# Reading a predicted antibody interface on 3-oxoacyl-ACP synthase, one design at a time

## The target and its site

The target is 3-oxoacyl-ACP synthase from Bacillus, and the sequence used here may be only one domain of it. Enzymes of this name lengthen the growing chain in fatty acid synthesis. The binder is an antibody Fv, a heavy variable domain (H:) paired with a light one (L:). Nothing here was measured at the bench: structures and outcomes alike come from a structure prediction model.

Target sequence: MIQEQTKIPRPILTQDAKERIENKLLISYLGEEEVLLTYYKDGYLYKNYITVADINPLNKTITCTDVVFHNQRMFKFGDVVEVE

Starting design: VH: EVQLQESGPSLVKPSQTLSLTCSVTGDSITKGLWSWIRKFPGNKLEYMGYIMRSGRTEYHPSLKSRISITRDTSKNQYYLQLNSVTTEDTATYYCARASEFYWGQGTSVTVSS VL: DIVLTQSPATLSVTPGDSVSLSCRASQSLENLLHWYQQKSHESPRLLIKYTTEQESGIPSRFSGSGSGTDFTLSINSVETEDFGMYFCQQINVDPFTFGGGTKLEIK

Residues are numbered sequentially along each chain, so antibody numbers may differ from the usual schemes.

The site is a mixed surface. Target Val67, Val68 and Phe69 form a greasy patch, and Tyr39, Tyr44, Tyr46 and Tyr49 add aromatic surface. Around them lie positive charges (Lys41, Lys47, Arg73) and negative ones (Glu34, Asp42, Asp66, Glu84), with a loop near the start of the chain, Ile2 to Gln5, at one side. In the starting design, the heavy chain meets Glu34, Tyr49 and part of the greasy patch. The light chain covers Lys41, Tyr46 and Arg73, and shares Phe69 and Val68 with the heavy chain.

Each design below changes the working design, meaning the best one so far.

## The designs in order

1. The first mutation is L:V93S, in CDR-L3. Predicted binding is improved, and the serine joins the working design. L:Val93 rests against target Tyr46 but its side chain cannot hydrogen-bond. L:Ser93 keeps that contact and adds a side-chain hydrogen bond to the backbone of target Lys47. A small polar group probably suits this spot because it can satisfy the backbone while still fitting against the tyrosine. New light-chain contacts with target Ile2 and Gln5 also appear.

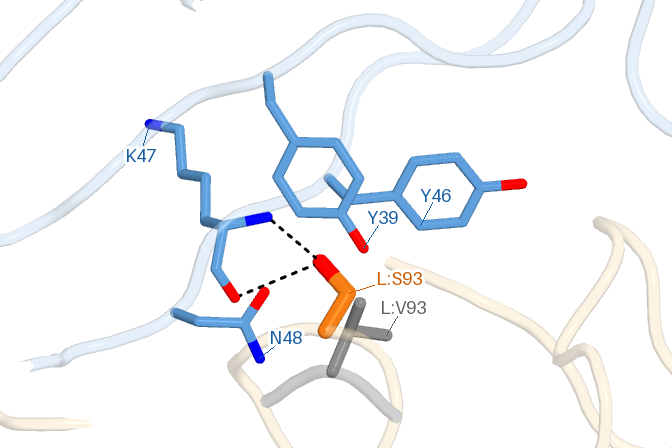
L:V93S beside target Tyr46 and Lys47, with the old side chain in gray, the new one in orange and the target's residues in blue. Throughout, dashed lines are the polar contacts of just the one model drawn; the description keeps to bonds found in a majority of the models.

2. Next comes L:E30Y, in CDR-L1. It is predicted to weaken binding severely, so L:Glu30 stays. That glutamate forms a salt bridge with target Lys41. With tyrosine, the model no longer places the two partners together with confidence, so there are no new contacts to interpret. The likely reason is charge: tyrosine is large and aromatic, but it cannot replace an acid facing a lysine.

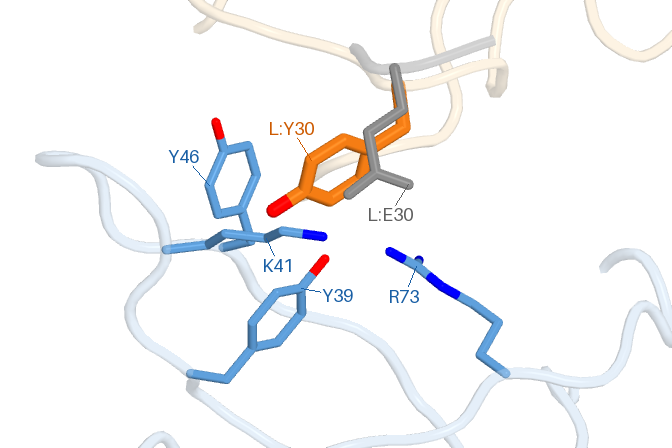
L:E30Y near target Lys41 and Arg73, with the variant laid onto the earlier design's pose.

3. Two heavy-chain mutations arrive together: H:E58D in CDR-H2 and H:A98P in CDR-H3. Together they are predicted to boost binding by a large margin, and both are carried forward. H:Asp58 keeps the hydrogen bond and packing that H:Glu58 had with target Tyr49. H:Ala98 touches target Phe69, whereas H:Pro98 reaches both Phe69 and Val68. Nearby, H:Ser99 gains a backbone-to-backbone hydrogen bond with Val68, and H:Arg53 gains bonds to Glu32 and Glu34. Some light-chain contacts with target Ile2, Gln5 and Tyr46 are lost. Proline's larger nonpolar surface may suit the greasy patch, but this pair does not show which mutation matters more.

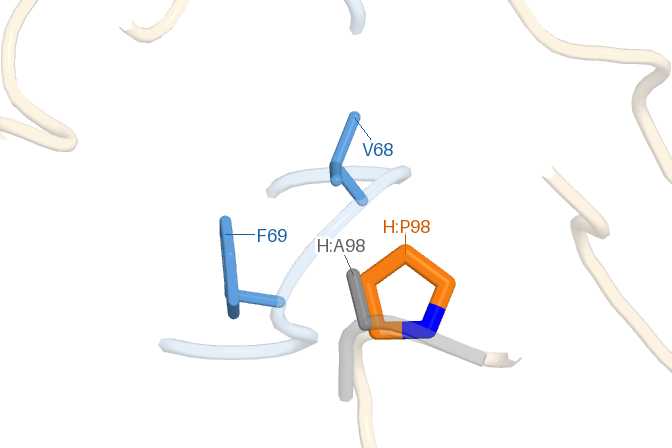
H:A98P against target Val68 and Phe69.

4. L:Y50F, in CDR-L2, removes a single hydroxyl group. The change is expected to hurt binding badly, and the tyrosine is kept. L:Tyr50 packs on target Asn71. With phenylalanine the predicted complex loses its confident arrangement. The ring is still there, so the hydroxyl appears to matter, yet the listed contacts show no bond that would explain why.

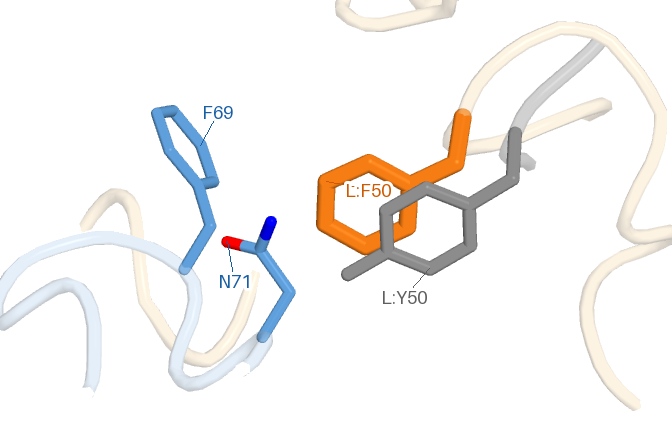
L:Y50F beside target Phe69 and Asn71.

5. This design combines H:R56Y in CDR-H2, H:F101L in CDR-H3 and L:Q27R in CDR-L1. Predicted binding is sharply reduced, and none of the three is kept. H:Arg56 hydrogen-bonds to the backbone of target Glu34 and Glu84 and packs on Tyr49; H:Tyr56 makes no steady contact. H:Phe101 packs on target Phe69, and H:Leu101 loses that too. L:Arg27, by contrast, keeps the bond to Gln5 and adds contacts with Leu45 and Tyr46. The losses on the heavy side therefore look more damaging than anything at L:27, though the three mutations are not separated.

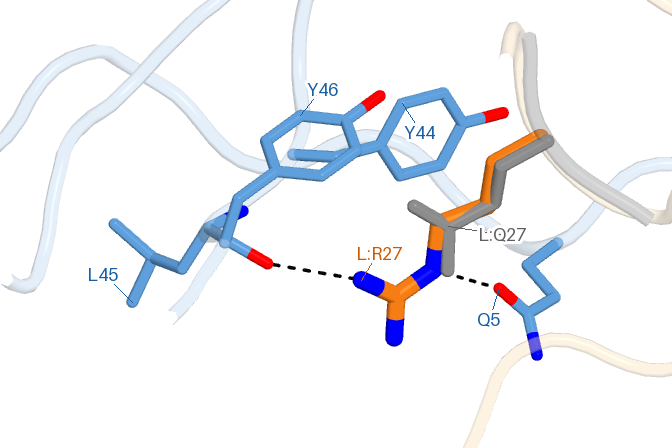
L:Q27R among target Gln5, Tyr44, Leu45 and Tyr46.

6. H:M52H in CDR-H2 is paired with H:F101W in CDR-H3. The pair is predicted to diminish binding drastically, so the working design is unchanged. H:Met52 packs on target Glu34, Tyr49 and Val67, while H:Phe101 packs on Phe69. Once both are replaced, no reliable arrangement of the complex is predicted. Histidine is more polar than methionine and may fit less well beside Val67, but the bulkier tryptophan could equally be at fault.

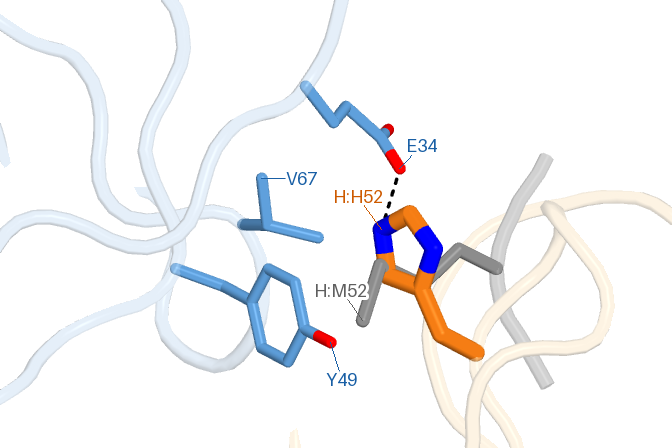
H:M52H near target Glu34, Tyr49 and Val67.

7. Three mutations come together: H:L33V in CDR-H1, with L:N92E and L:D94T in CDR-L3. Predicted binding is improved, and all three enter the working design. H:Val33 still packs on target Val67 and Val68. L:Asn92 had hydrogen bonds to Asn48 and Arg73; L:Glu92 instead forms salt bridges with Lys41 and Arg73 and a hydrogen bond to Tyr39. L:Thr94 keeps the backbone-to-backbone bond with Lys47. On the heavy side, H:Asp58 loses its hydrogen bond to Tyr49 and H:Ser99 its bond to Val68. An acid between two positive charges is a plausible source of the gain, but the trio shares the credit.

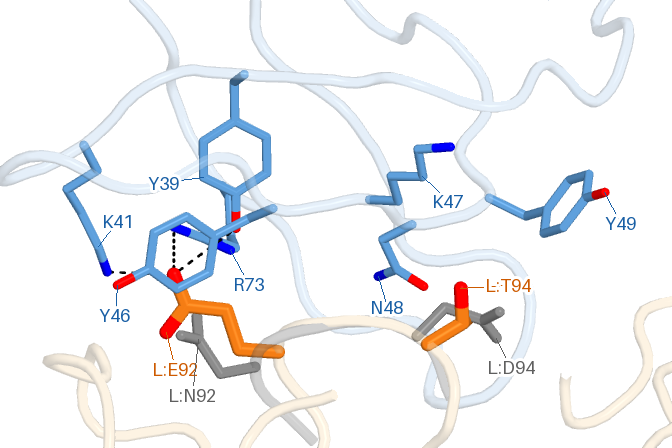
L:N92E and L:D94T facing target Tyr39, Lys41, Lys47 and Arg73.

8. H:R56Y returns, now with L:T94L and L:F96Y in CDR-L3. Predicted binding is reduced, and the working design stands. The light-chain changes look favorable on paper: L:Leu94 adds packing on target Lys47, Asn48 and Tyr49, and L:Tyr96 gains hydrogen bonds to Asn48 and Asp66. H:Tyr56, however, again makes no steady contact where H:Arg56 had bonded to the backbone of Glu34 and Glu84. Losing the arginine is the likeliest reason, though not an isolated one.

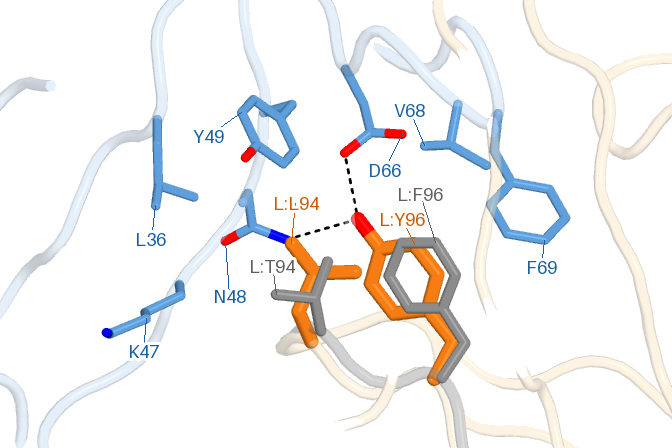
L:T94L and L:F96Y near target Lys47, Asn48, Tyr49, Asp66 and Val68.

9. H:S54D in CDR-H2 is tried with L:H34I in CDR-L1. Predicted binding is essentially unchanged, and neither mutation is adopted. H:Ser54 hydrogen-bonds to target Glu34, whereas H:Asp54 places a second negative charge near it. H:Arg53 now forms a salt bridge with Glu34, which may offset that repulsion. L:His34 has only a slight contact with Phe69, and L:Ile34 has none that lasts.

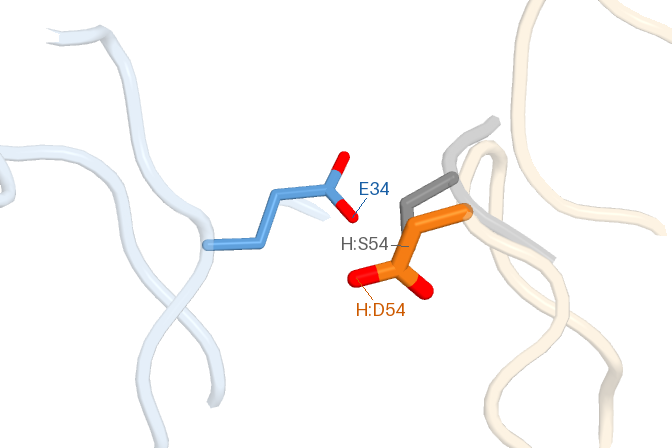
H:S54D close to target Glu34.

10. Here H:P98W and H:S99L in CDR-H3 join L:S28L in CDR-L1. Together they are predicted to weaken binding greatly, and all three are dropped. H:Trp98 still packs on target Val68 and Phe69, but the binder as a whole shifts its position and H:Phe101 loses Phe69. L:Leu28 gives up side-chain hydrogen bonds to Asp42 and Tyr46 in exchange for packing on Asp42 and Tyr44. The added bulk in CDR-H3 may be what disturbs the fit, but the contacts cannot settle it.

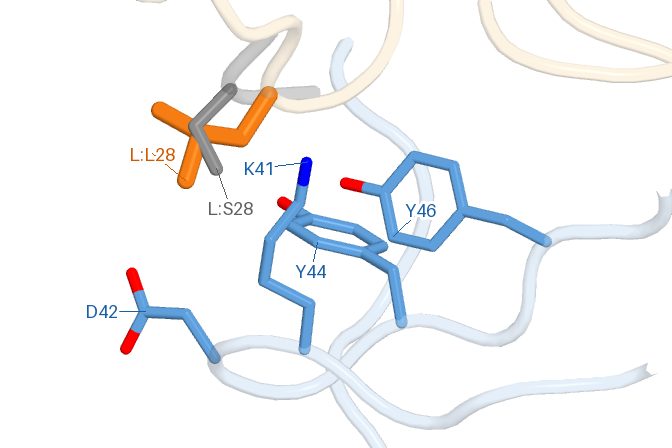
L:S28L by target Asp42, Tyr44 and Tyr46.

11. Three CDR-L1 mutations follow: L:Q27M, L:L32D and L:H34Y. Predicted binding stays about level, so the working design is retained. L:Met27 loses the hydrogen bond to target Gln5 but keeps its packing on Gln5, Tyr44 and Tyr46. L:Asp32 adds a salt bridge with Arg73 and a hydrogen bond to Asn71, and L:Tyr34 packs on Phe69. The opposite charges at Arg73 might have been expected to help, yet no net benefit is predicted.

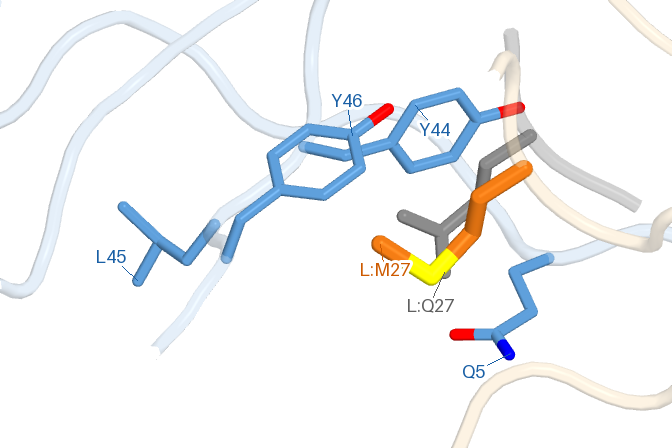
L:Q27M against target Gln5, Tyr44 and Tyr46.

12. H:F101V in CDR-H3 is combined with L:S28I and L:L32Q in CDR-L1. No real change in binding is predicted, and the working design carries on without them. H:Val101 loses the packing on target Phe69. L:Ile28 loses the side-chain bonds to Asp42 and Tyr46 but still packs on Tyr44 and keeps its backbone bond to Tyr46. L:Gln32 stays against Arg73 and adds a hydrogen bond to Asn71. Small gains may be balancing small losses.

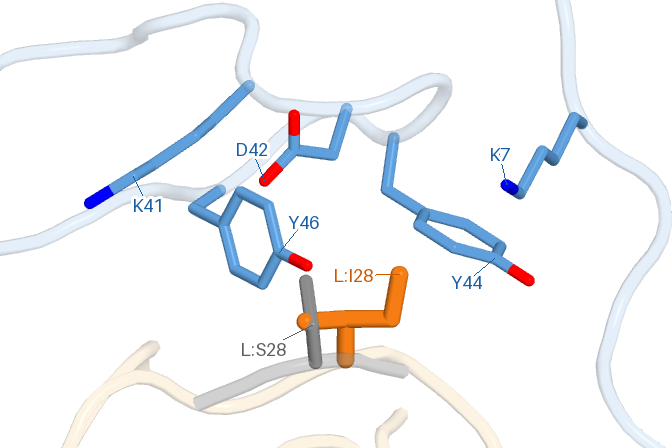
L:S28I near target Asp42, Tyr44 and Tyr46.

13. L:E30D, in CDR-L1, is tested alone. Predicted binding is unchanged, and the glutamate remains. The shorter L:Asp30 still forms the salt bridge with target Lys41. This fits the idea that the negative charge matters more here than the exact length of the side chain.

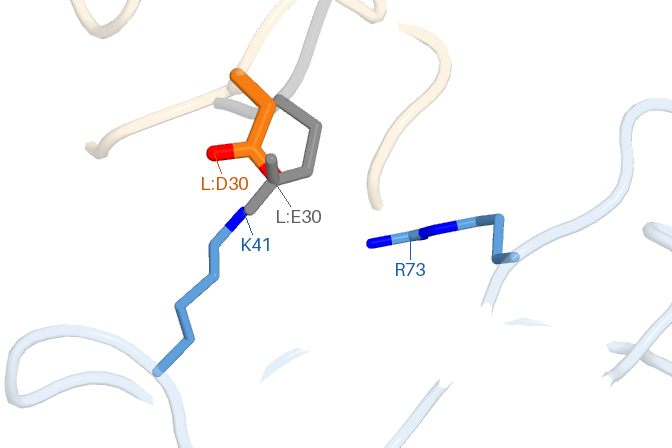
L:E30D facing target Lys41, with Arg73 nearby.

14. H:Y50F in CDR-H2 is paired with L:S93D in CDR-L3. The pair leaves predicted binding where it was and is not carried forward. H:Phe50 keeps packing on target Val68 and adds Tyr49, so the hydroxyl seems dispensable here. L:Asp93 retains both the packing on Tyr46 and the side-chain bond to the backbone of Lys47, which may be why it does as well as serine.

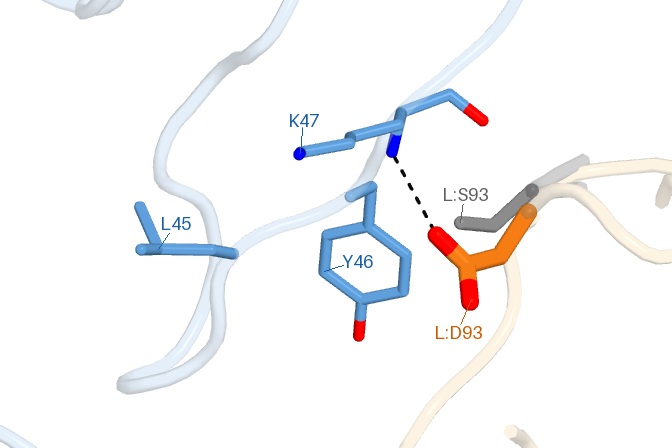
L:S93D beside target Tyr46 and Lys47.

15. H:D58S, in CDR-H2, is a single mutation. It is predicted neither to strengthen nor to weaken binding noticeably, and the aspartate stays. Both residues pack on target Tyr49. A negative charge therefore seems unnecessary at this position.

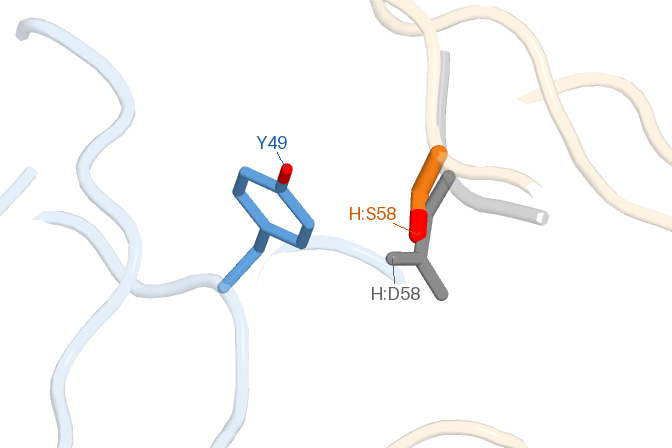
H:D58S against target Tyr49.

16. The last design joins H:Y50V in CDR-H2 with L:Q27Y in CDR-L1. Predicted binding is again much the same, and neither mutation is taken up. H:Val50 still packs on target Val68. L:Tyr27 loses the hydrogen bond to Gln5 but holds its packing on Gln5, Tyr44 and Tyr46, and that shared surface may be enough.

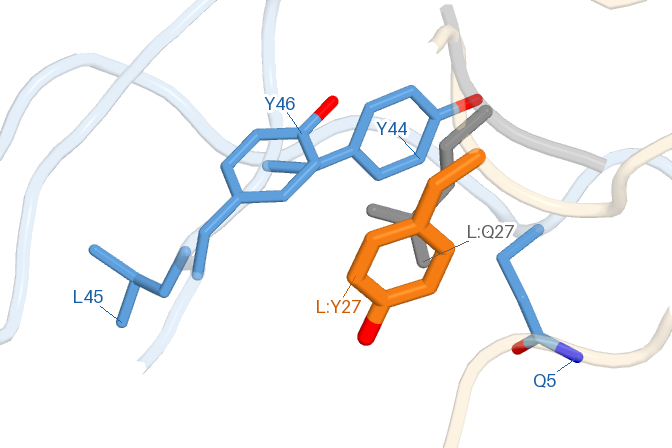
L:Q27Y among target Gln5, Tyr44 and Tyr46.

The best design overall is the one reached in paragraph 7. It carries H:L33V, H:E58D, H:A98P, L:N92E, L:V93S and L:D94T, and its predicted binding is far better than the starting design's.

Final design: VH: EVQLQESGPSLVKPSQTLSLTCSVTGDSITKGVWSWIRKFPGNKLEYMGYIMRSGRTDYHPSLKSRISITRDTSKNQYYLQLNSVTTEDTATYYCARPSEFYWGQGTSVTVSS VL: DIVLTQSPATLSVTPGDSVSLSCRASQSLENLLHWYQQKSHESPRLLIKYTTEQESGIPSRFSGSGSGTDFTLSINSVETEDFGMYFCQQIESTPFTFGGGTKLEIK

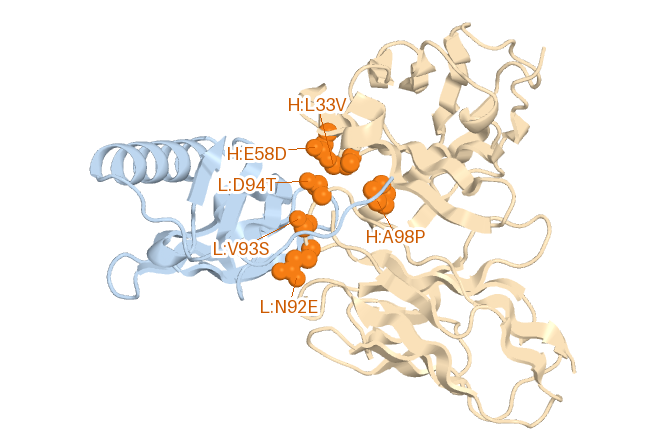
The whole final complex, with the target in pale blue, the binder in pale orange and the side chains that differ from the start as orange spheres.

## What this target wants from a binder

The predictions favor an acid at L:30, facing target Lys41. Aspartate and glutamate do equally well there, while tyrosine fails. They also favor keeping L:Tyr50, since even phenylalanine is costly, for reasons the contacts leave open. At L:93, a side chain that can bond to the backbone of Lys47 looks best: serine improves on valine, and aspartate holds level in a pair. Glutamate at L:92, near Lys41 and Arg73, belongs to a successful trio but was never tested alone.

On the heavy chain, H:Arg56 looks worth keeping, because both designs that replace it with tyrosine lose predicted binding, though always alongside other mutations. Compact, nonpolar residues suit the patch at Val67, Val68 and Phe69: H:Val33 and H:Pro98 both sit in improved designs. Large replacements at H:98 and H:99 are best avoided, as is histidine at H:52, with the caution that these failures came in combinations.

Other positions are more forgiving. H:50 accepts tyrosine, phenylalanine or valine, and H:58 accepts aspartate or serine. L:27 tolerates methionine or tyrosine that keeps packing on Tyr44 and Tyr46, and L:32 tolerates leucine, aspartate or glutamine beside Arg73. H:101 is less clear, since valine is tolerated in one combination while leucine and tryptophan appear in failed ones. The broader lesson is that an added contact does not guarantee a gain: the predictions favor protecting the key charge and backbone contacts first, then fitting the greasy patch without excess bulk.